The target is a HAD family hydrolase from Vagococcus.

Target sequence: MTQFEEVKAFHKKFDDRQPEAPTALSQEEALRRANFIMEEVVELLHASSHNKPTCFYELVEQLKKGMDETVVKIENQAKKIDNPLVSQADALIDTLYFTYGTFVLMGVQPAPLFSIVHQANMGKLFPDGQPHYHPLTGKVLKPQNWEHDFAPEKKLEQEMTRQSQVGKTLK

Starting binder sequence: SPVDYEPHREIIRQQFESDGRTDEEFEAFMDRLSDAPVEDRKEEFDKWLEEEGKGFNDDFIEIVKLMFGI

Folding the sequences together gives this model.
Amino acid sequence: MTQFEEVKAFHKKFDDRQPEAPTALSQEEALRRANFIMEEVVELLHASSHNKPTCFYELVEQLKKGMDETVVKIENQAKKIDNPLVSQADALIDTLYFTYGTFVLMGVQPAPLFSIVHQANMGKLFPDGQPHYHPLTGKVLKPQNWEHDFAPEKKLEQEMTRQSQVGKTLK
Amino acid sequence: SPVDYEPHREIIRQQFESDGRTDEEFEAFMDRLSDAPVEDRKEEFDKWLEEEGKGFNDDFIEIVKLMFGI
Repeated sequence: MTQFEEVKAFHKKFDDRQPEAPTALSQEEALRRANFIMEEVVELLHASSHNKPTCFYELVEQLKKGMDETVVKIENQAKKIDNPLVSQADALIDTLYFTYGTFVLMGVQPAPLFSIVHQANMGKLFPDGQPHYHPLTGKVLKPQNWEHDFAPEKKLEQEMTRQSQVGKTLK
Repeated sequence: SPVDYEPHREIIRQQFESDGRTDEEFEAFMDRLSDAPVEDRKEEFDKWLEEEGKGFNDDFIEIVKLMFGI
């Protein structure tokens, strides 16, 4: 099963909204999805801050400035978007390509990490095969076995140790 | 309200099953809280958590509190 097929299986259970044909995102949906991705980008900067809040805030401020510069660059190109669906798809593919490129620069194999995170997400299904939600907040509830069986943090650490040891052996 | 109990009841059943508990254990828990006077339910739940429910996660605790008005 490909990583996309795994994410599609997750969406089938947790957010089953798929159009019958390729459809451009609305402005609201595009912003919402971009904010989800940006949260993870900000967490990457936080992980790079050496636990120093001033370093973290400076990295975030530099990212914000980079976003402003990108807006200026796009406006100077004066490019019209004739097909929002194609342009949105291209932007998303470029985001994926840079993300894989970042793993290359780290010397990290992402597939085992993706599998761990996917299992953690799917582990939120209850024994009836369904997600359940907090009736007031809408939060996805965790079954009792989730922390022990699926929580990803220790498994990610163990996988990174394994990859480091393989690298040493290949020298 | 009685209508609110049925959706929360199924969530609690699923929480018991996900901990490997039997349906008999689930029913006994529900009866224990339902049979307690309303003013005593918080204390009865706290006792159950200490006696039988150690390790149940915060999501379970929040749903029980919502269902029983604790």

Every gain, loss and tie described here is a computed estimate, as is every structure, and none has been measured.

## Round 1: position 62

The swap E62A is inferior to the starting design by the score. Binder residue 62, in helix 4, only grazes the target's H134, whether it is glutamate or alanine. Farther away, the binder's Q15 loses a hydrogen bond to target Q144, while its Q14 gains one to target D128. These mixed shifts give no clear reason for the decline.

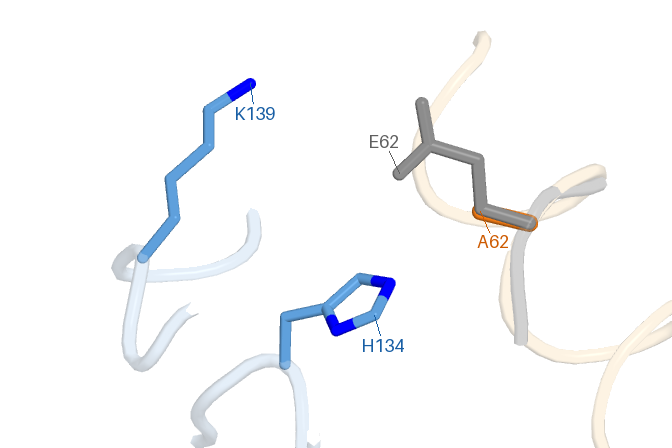
E62A near target H134 and K139, with the old side chain gray, the new one orange and target residues blue. Each close-up shows one of several predicted models, with close polar atoms joined by dashes; the discussion ignores those that don't recur across predictions.

## Round 2: position 57

By the score, N57E is far inferior. The loop asparagine hydrogen-bonds to the target's Q144 and to the backbone of K142 and P143. With glutamate, the binder has no reliable placement. An amide can donate hydrogen bonds to backbone carbonyls, which the longer, charged glutamate cannot do, and this may explain the loss.

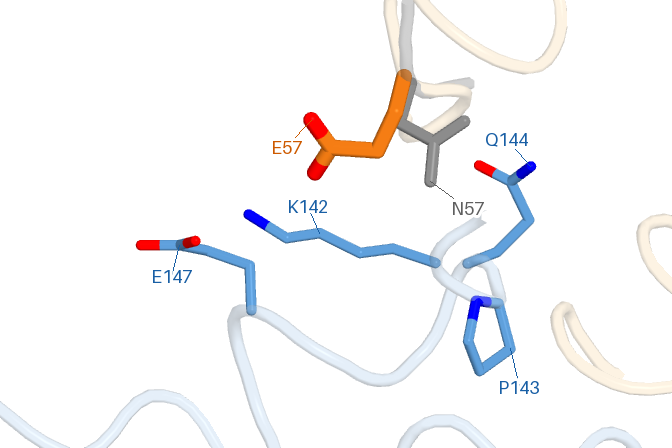
N57E laid onto the earlier pose, near target K142, P143, Q144 and E147.

## Round 3: positions 11, 56, 60 and 62

Together, I11L, F56M, F60P and E62D give a far inferior score, and the predicted complex becomes uncertain. Before the swaps, I11 rests against target H132 and L141 and F56 against Q144, while F60 and E62 make only glancing contact. Proline could disturb helix 4, but no single swap can be blamed.

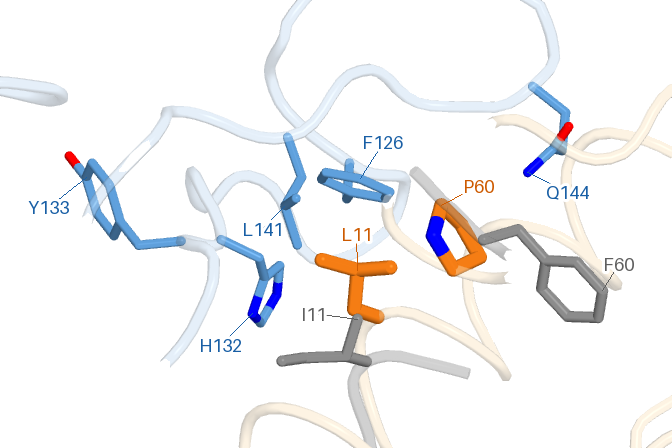
I11L and F60P laid onto the earlier pose, near target F126, H132, Y133, L141 and Q144.

## Round 4: position 15

Q15F is superior by the score and becomes the current lead. In helix 1, the glutamine touches target F126 and hydrogen-bonds to Q144 and the backbone of K142. Phenylalanine gives up those bonds and lies against both F126 and L141. Elsewhere, the binder's G55 gains a backbone hydrogen bond to target Q144 and N57 loses its side-chain bond there, while I11 and Q14 each shed a contact. Covering two hydrophobic target residues with a ring appears to be worth more than the lost bonds.

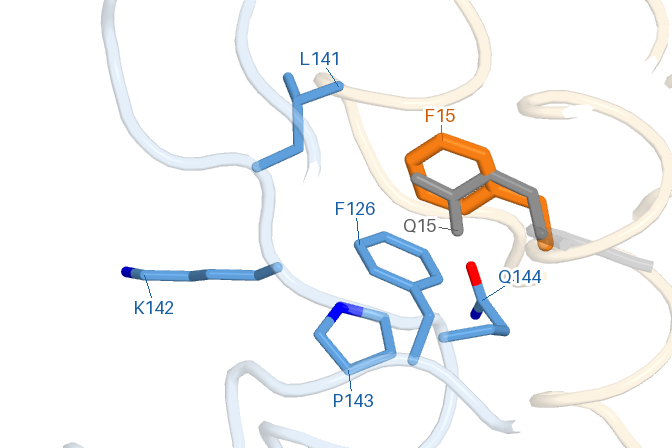
Q15F beside target F126, L141, K142, P143 and Q144.

## Round 5: positions 8, 14, 15 and 59

The combination H8F, Q14V, F15L and D59I is far inferior to the current lead by the score, with no dependable binding geometry. It replaces the histidine touching target P135 and removes the ring at 15. It also removes Q14's hydrogen bond to the backbone of target D128, and D59's salt bridge to target K139 and bond to the K142 backbone. Any of these losses could matter.

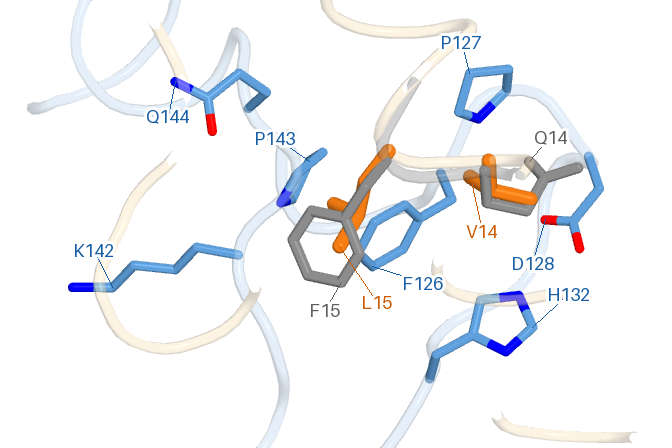
Q14V and F15L laid onto the earlier pose, near target F126, P127, D128, H132 and K142 to Q144.

## Round 6: positions 14, 15, 17 and 57

With Q14K, F15I, E17L and N57W, the score is far inferior, and the binder's position is unresolved. In the current lead, Q14 and F15 share target F126, E17 touches P127, and N57 bonds to K142 and Q144. Bulky tryptophan seems a poor substitute for that small amide, though its effect is not isolated.

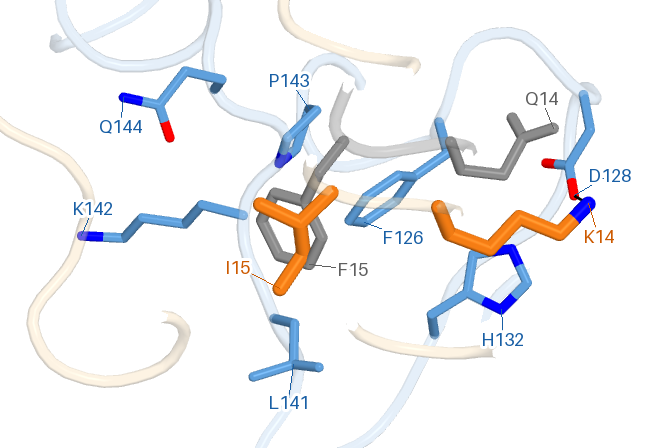
Q14K and F15I near target F126, D128, H132 and L141 to Q144.

## Round 7: position 8

H8N is about level with the current lead by the score and is not kept. Histidine leans on the target's P135, whereas the smaller asparagine just brushes it. This helix 1 contact seems to contribute little.

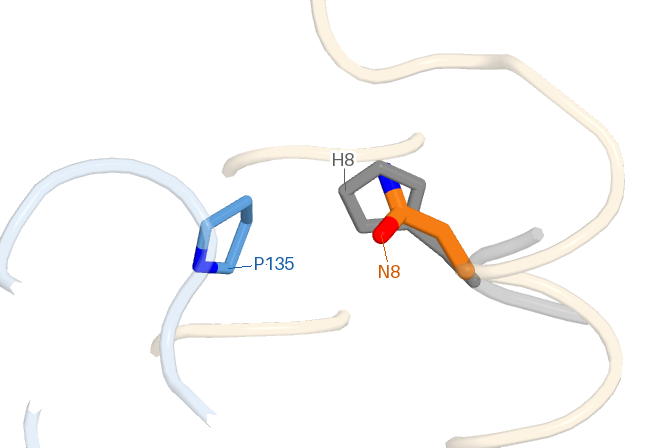
H8N beside target P135.

## Round 8: positions 14, 15, 17 and 66

Swapping in Q14N, F15R, E17A and L66F leaves the design far inferior by the score. No trustworthy complex emerges. Arginine brings a charge to the position facing target F126 and L141, and phenylalanine adds bulk where L66 meets target P135 and L136. The side chains at 14 and 17 also shorten, so the cause stays open.

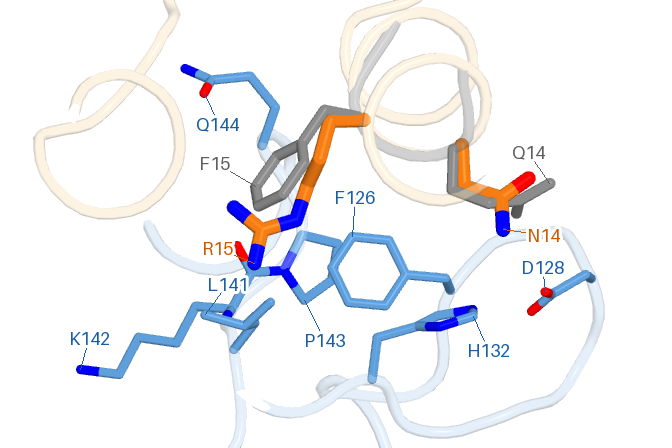
Q14N and F15R laid onto the earlier pose, near target F126, D128, H132 and L141 to Q144.

## Round 9: position 14

Q14S scores as far inferior. Glutamine touches target F126 and D128 and hydrogen-bonds to the D128 backbone, while serine keeps only the F126 contact. The binder's E10 also ceases to sit near the like-charged D128, but any relief is evidently too small to compensate. Serine is probably too short to span this site.

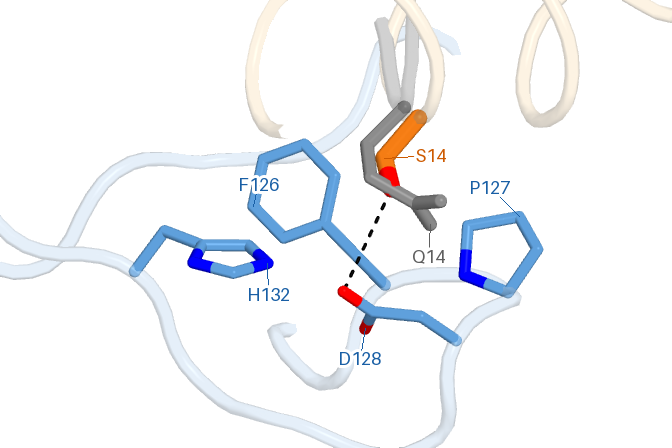
Q14S near target F126, P127, D128 and H132.

## Round 10: positions 12, 15, 17 and 18

The set I12L, F15L, E17R and S18A is far inferior by the score and cannot be placed on the target with confidence. I12 has no lasting target contact to lose, and E17 touches target P127. S18 hydrogen-bonds to the backbone of target Q144, and alanine lacks its hydroxyl. That loss and the missing ring at 15 are both plausible causes.

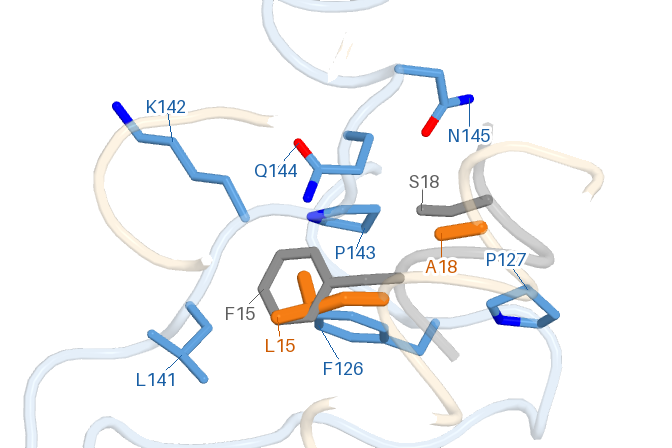
S18A and F15L near target F126, P127 and L141 to N145.

## Round 11: position 18

On its own, S18E yields a far inferior score. Serine sits against two target prolines, P127 and P143, while bonding to the Q144 backbone. With glutamate, the predicted arrangement is no longer reliable. The spot is probably too tight for a long, charged side chain.

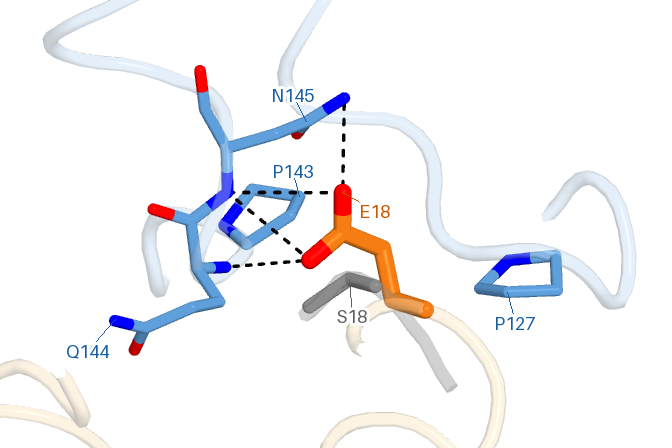
S18E near target P127, P143, Q144 and N145.

## Round 12: position 14

Q14N, now tested alone, is inferior by the score. Asparagine keeps glutamine's contacts with target F126 and D128, including the backbone hydrogen bond, and adds a touch on P127 and a bond to the D128 side chain. The contacts therefore do not explain the decline. The milder penalty compared with serine suggests that an amide helps here, with glutamine's length fitting better.

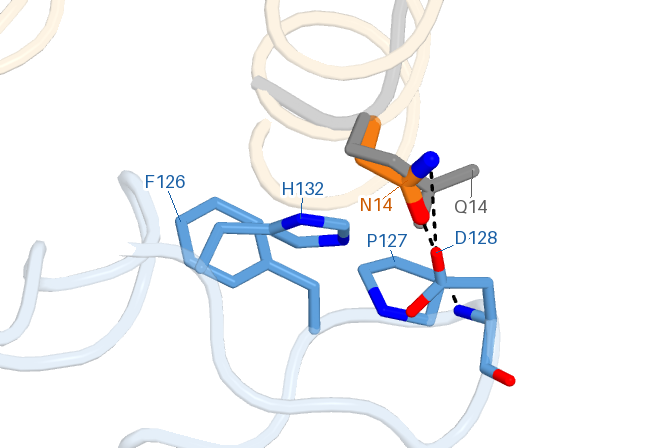
Q14N near target F126, P127, D128 and H132.

## Round 13: position 56

By the score, F56D is inferior to the current lead. The loop phenylalanine lies against target Q144, but aspartate makes no consistent target contact. The backbones of binder G55 and N57 lose their hydrogen bonds to Q144, although N57's side chain gains one and F15 and F60 move into contact with it. The ring may help hold this loop in shape.

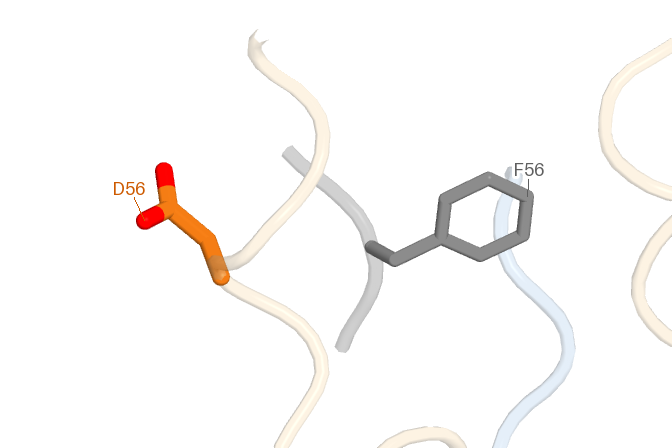
F56D with the old binder laid onto the new pose, and no target residue close enough to be drawn.

## Round 14: position 19

D19K proves far inferior by the score. Both aspartate and lysine touch target Q144 from helix 1. The binder's F15 gains contact with Q144, and G55 loses its backbone bond to it. These changes seem too modest for so large a drop, and lysine's length or positive charge may be responsible.

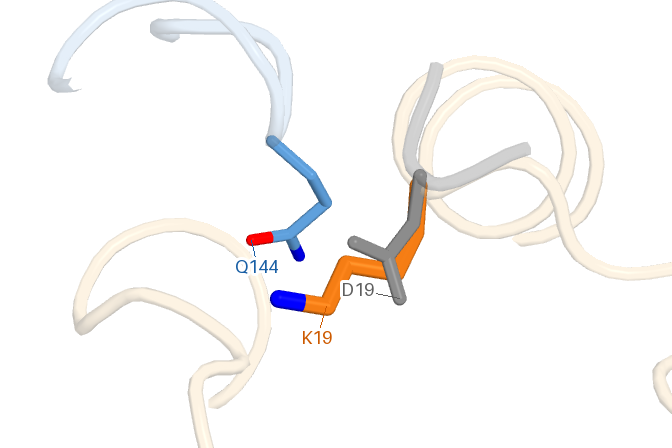
D19K beside target Q144.

## Round 15: position 19

The conservative swap D19E also gives an inferior score. Glutamate retains both the negative charge and the contact with target Q144, which binder F15 now touches too. No contact is lost to explain the result, but taken with lysine, it suggests that extra length is unwelcome here.

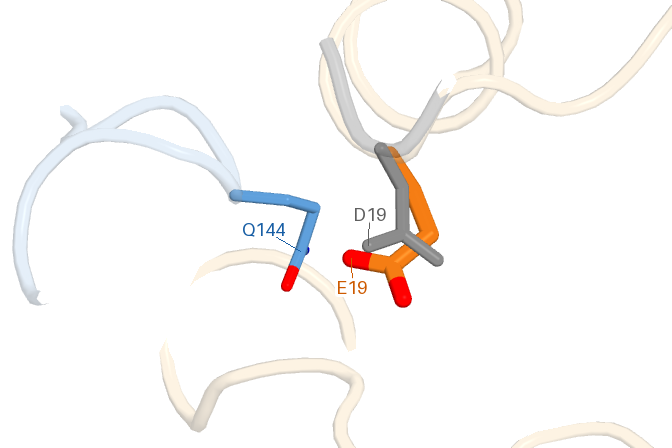
D19E beside target Q144.

## Round 16: position 63

For I63R, the score is far inferior. Isoleucine in helix 4 nestles against target L141, and with arginine the binder finds no convincing placement. A long, charged group probably disrupts this hydrophobic contact.

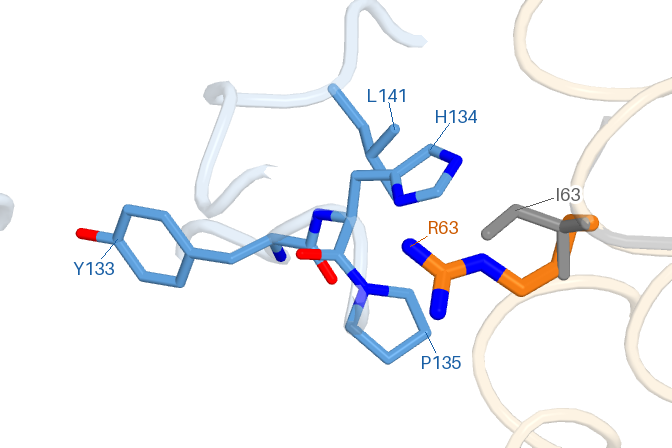
I63R laid onto the earlier pose, near target Y133, H134, P135 and L141.

## Round 17: positions 17, 19, 46 and 67

Made together, E17L, D19A, D46N and M67L are superior by the score, and all are kept. L17 preserves the contact with target P127, and A19 the contact with target Q144. Positions 46 and 67 have no persistent target contact before or after. Binder F15 now reaches Q144 and N57 regains its side-chain bond to it, while G55's bond disappears.

Leucine plausibly suits a proline ring better than glutamate does, and alanine fits the apparent preference for a short residue at 19. Still, no swap is isolated, and E17L also belongs to the far inferior variant of round 6.

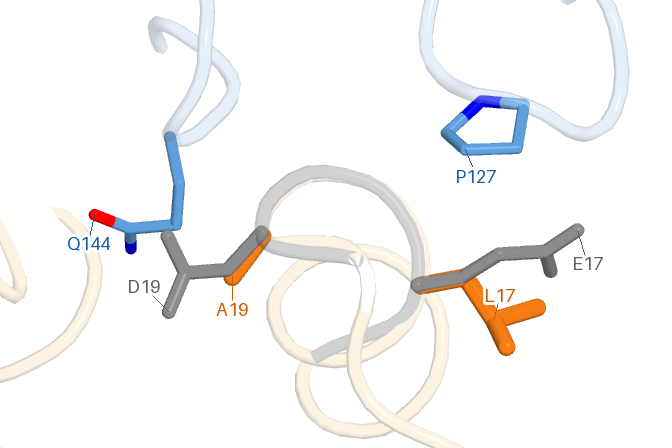
E17L and D19A beside target P127 and Q144.

## What the target asks of a binder

The best design overall comes from round 17 and carries Q15F, E17L, D19A, D46N and M67L. It is far superior to the starting design by the score, and its interface is predicted with confidence.

Final binder sequence: SPVDYEPHREIIRQFFLSAGRTDEEFEAFMDRLSDAPVEDRKEEFNKWLEEEGKGFNDDFIEIVKLLFGI

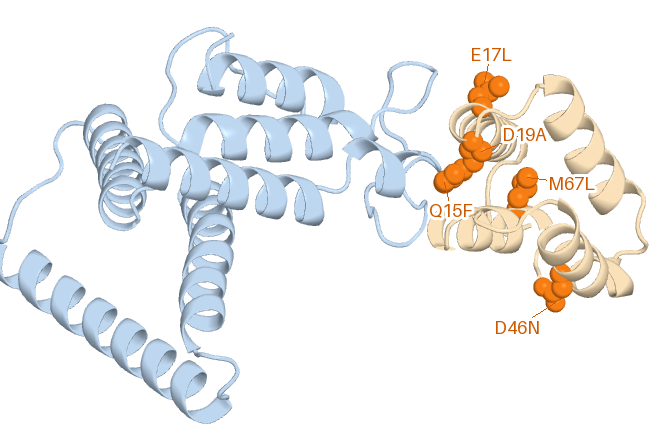
The final complex, with the target pale blue, the binder pale orange and side chains that differ from the start as orange spheres.

The predictions favor a binder that covers the hydrophobic residues of the target's F126 to Q144 loop region while hydrogen-bonding to its backbone. In helix 1, that means an aromatic ring at 15 against target F126 and L141, glutamine at 14 reaching D128, and a small serine at 18 beside P127 and P143. Leucine at 17 and alanine at 19 are supported only as part of a group, and position 8 tolerates asparagine.

In the binder's loop, the predictions favor F56 and N57, both engaging target Q144. In helix 4, they favor hydrophobic I63 against target L141. D59, paired with target K139, and L66, against P135 and L136, persist in the modelled interface, but neither is tested alone.

The changes to avoid, by these estimates, are shortening residue 14, putting long charged side chains at 18, 19, 57 or 63, replacing the ring at 56 with aspartate, and trimming E62 to alanine.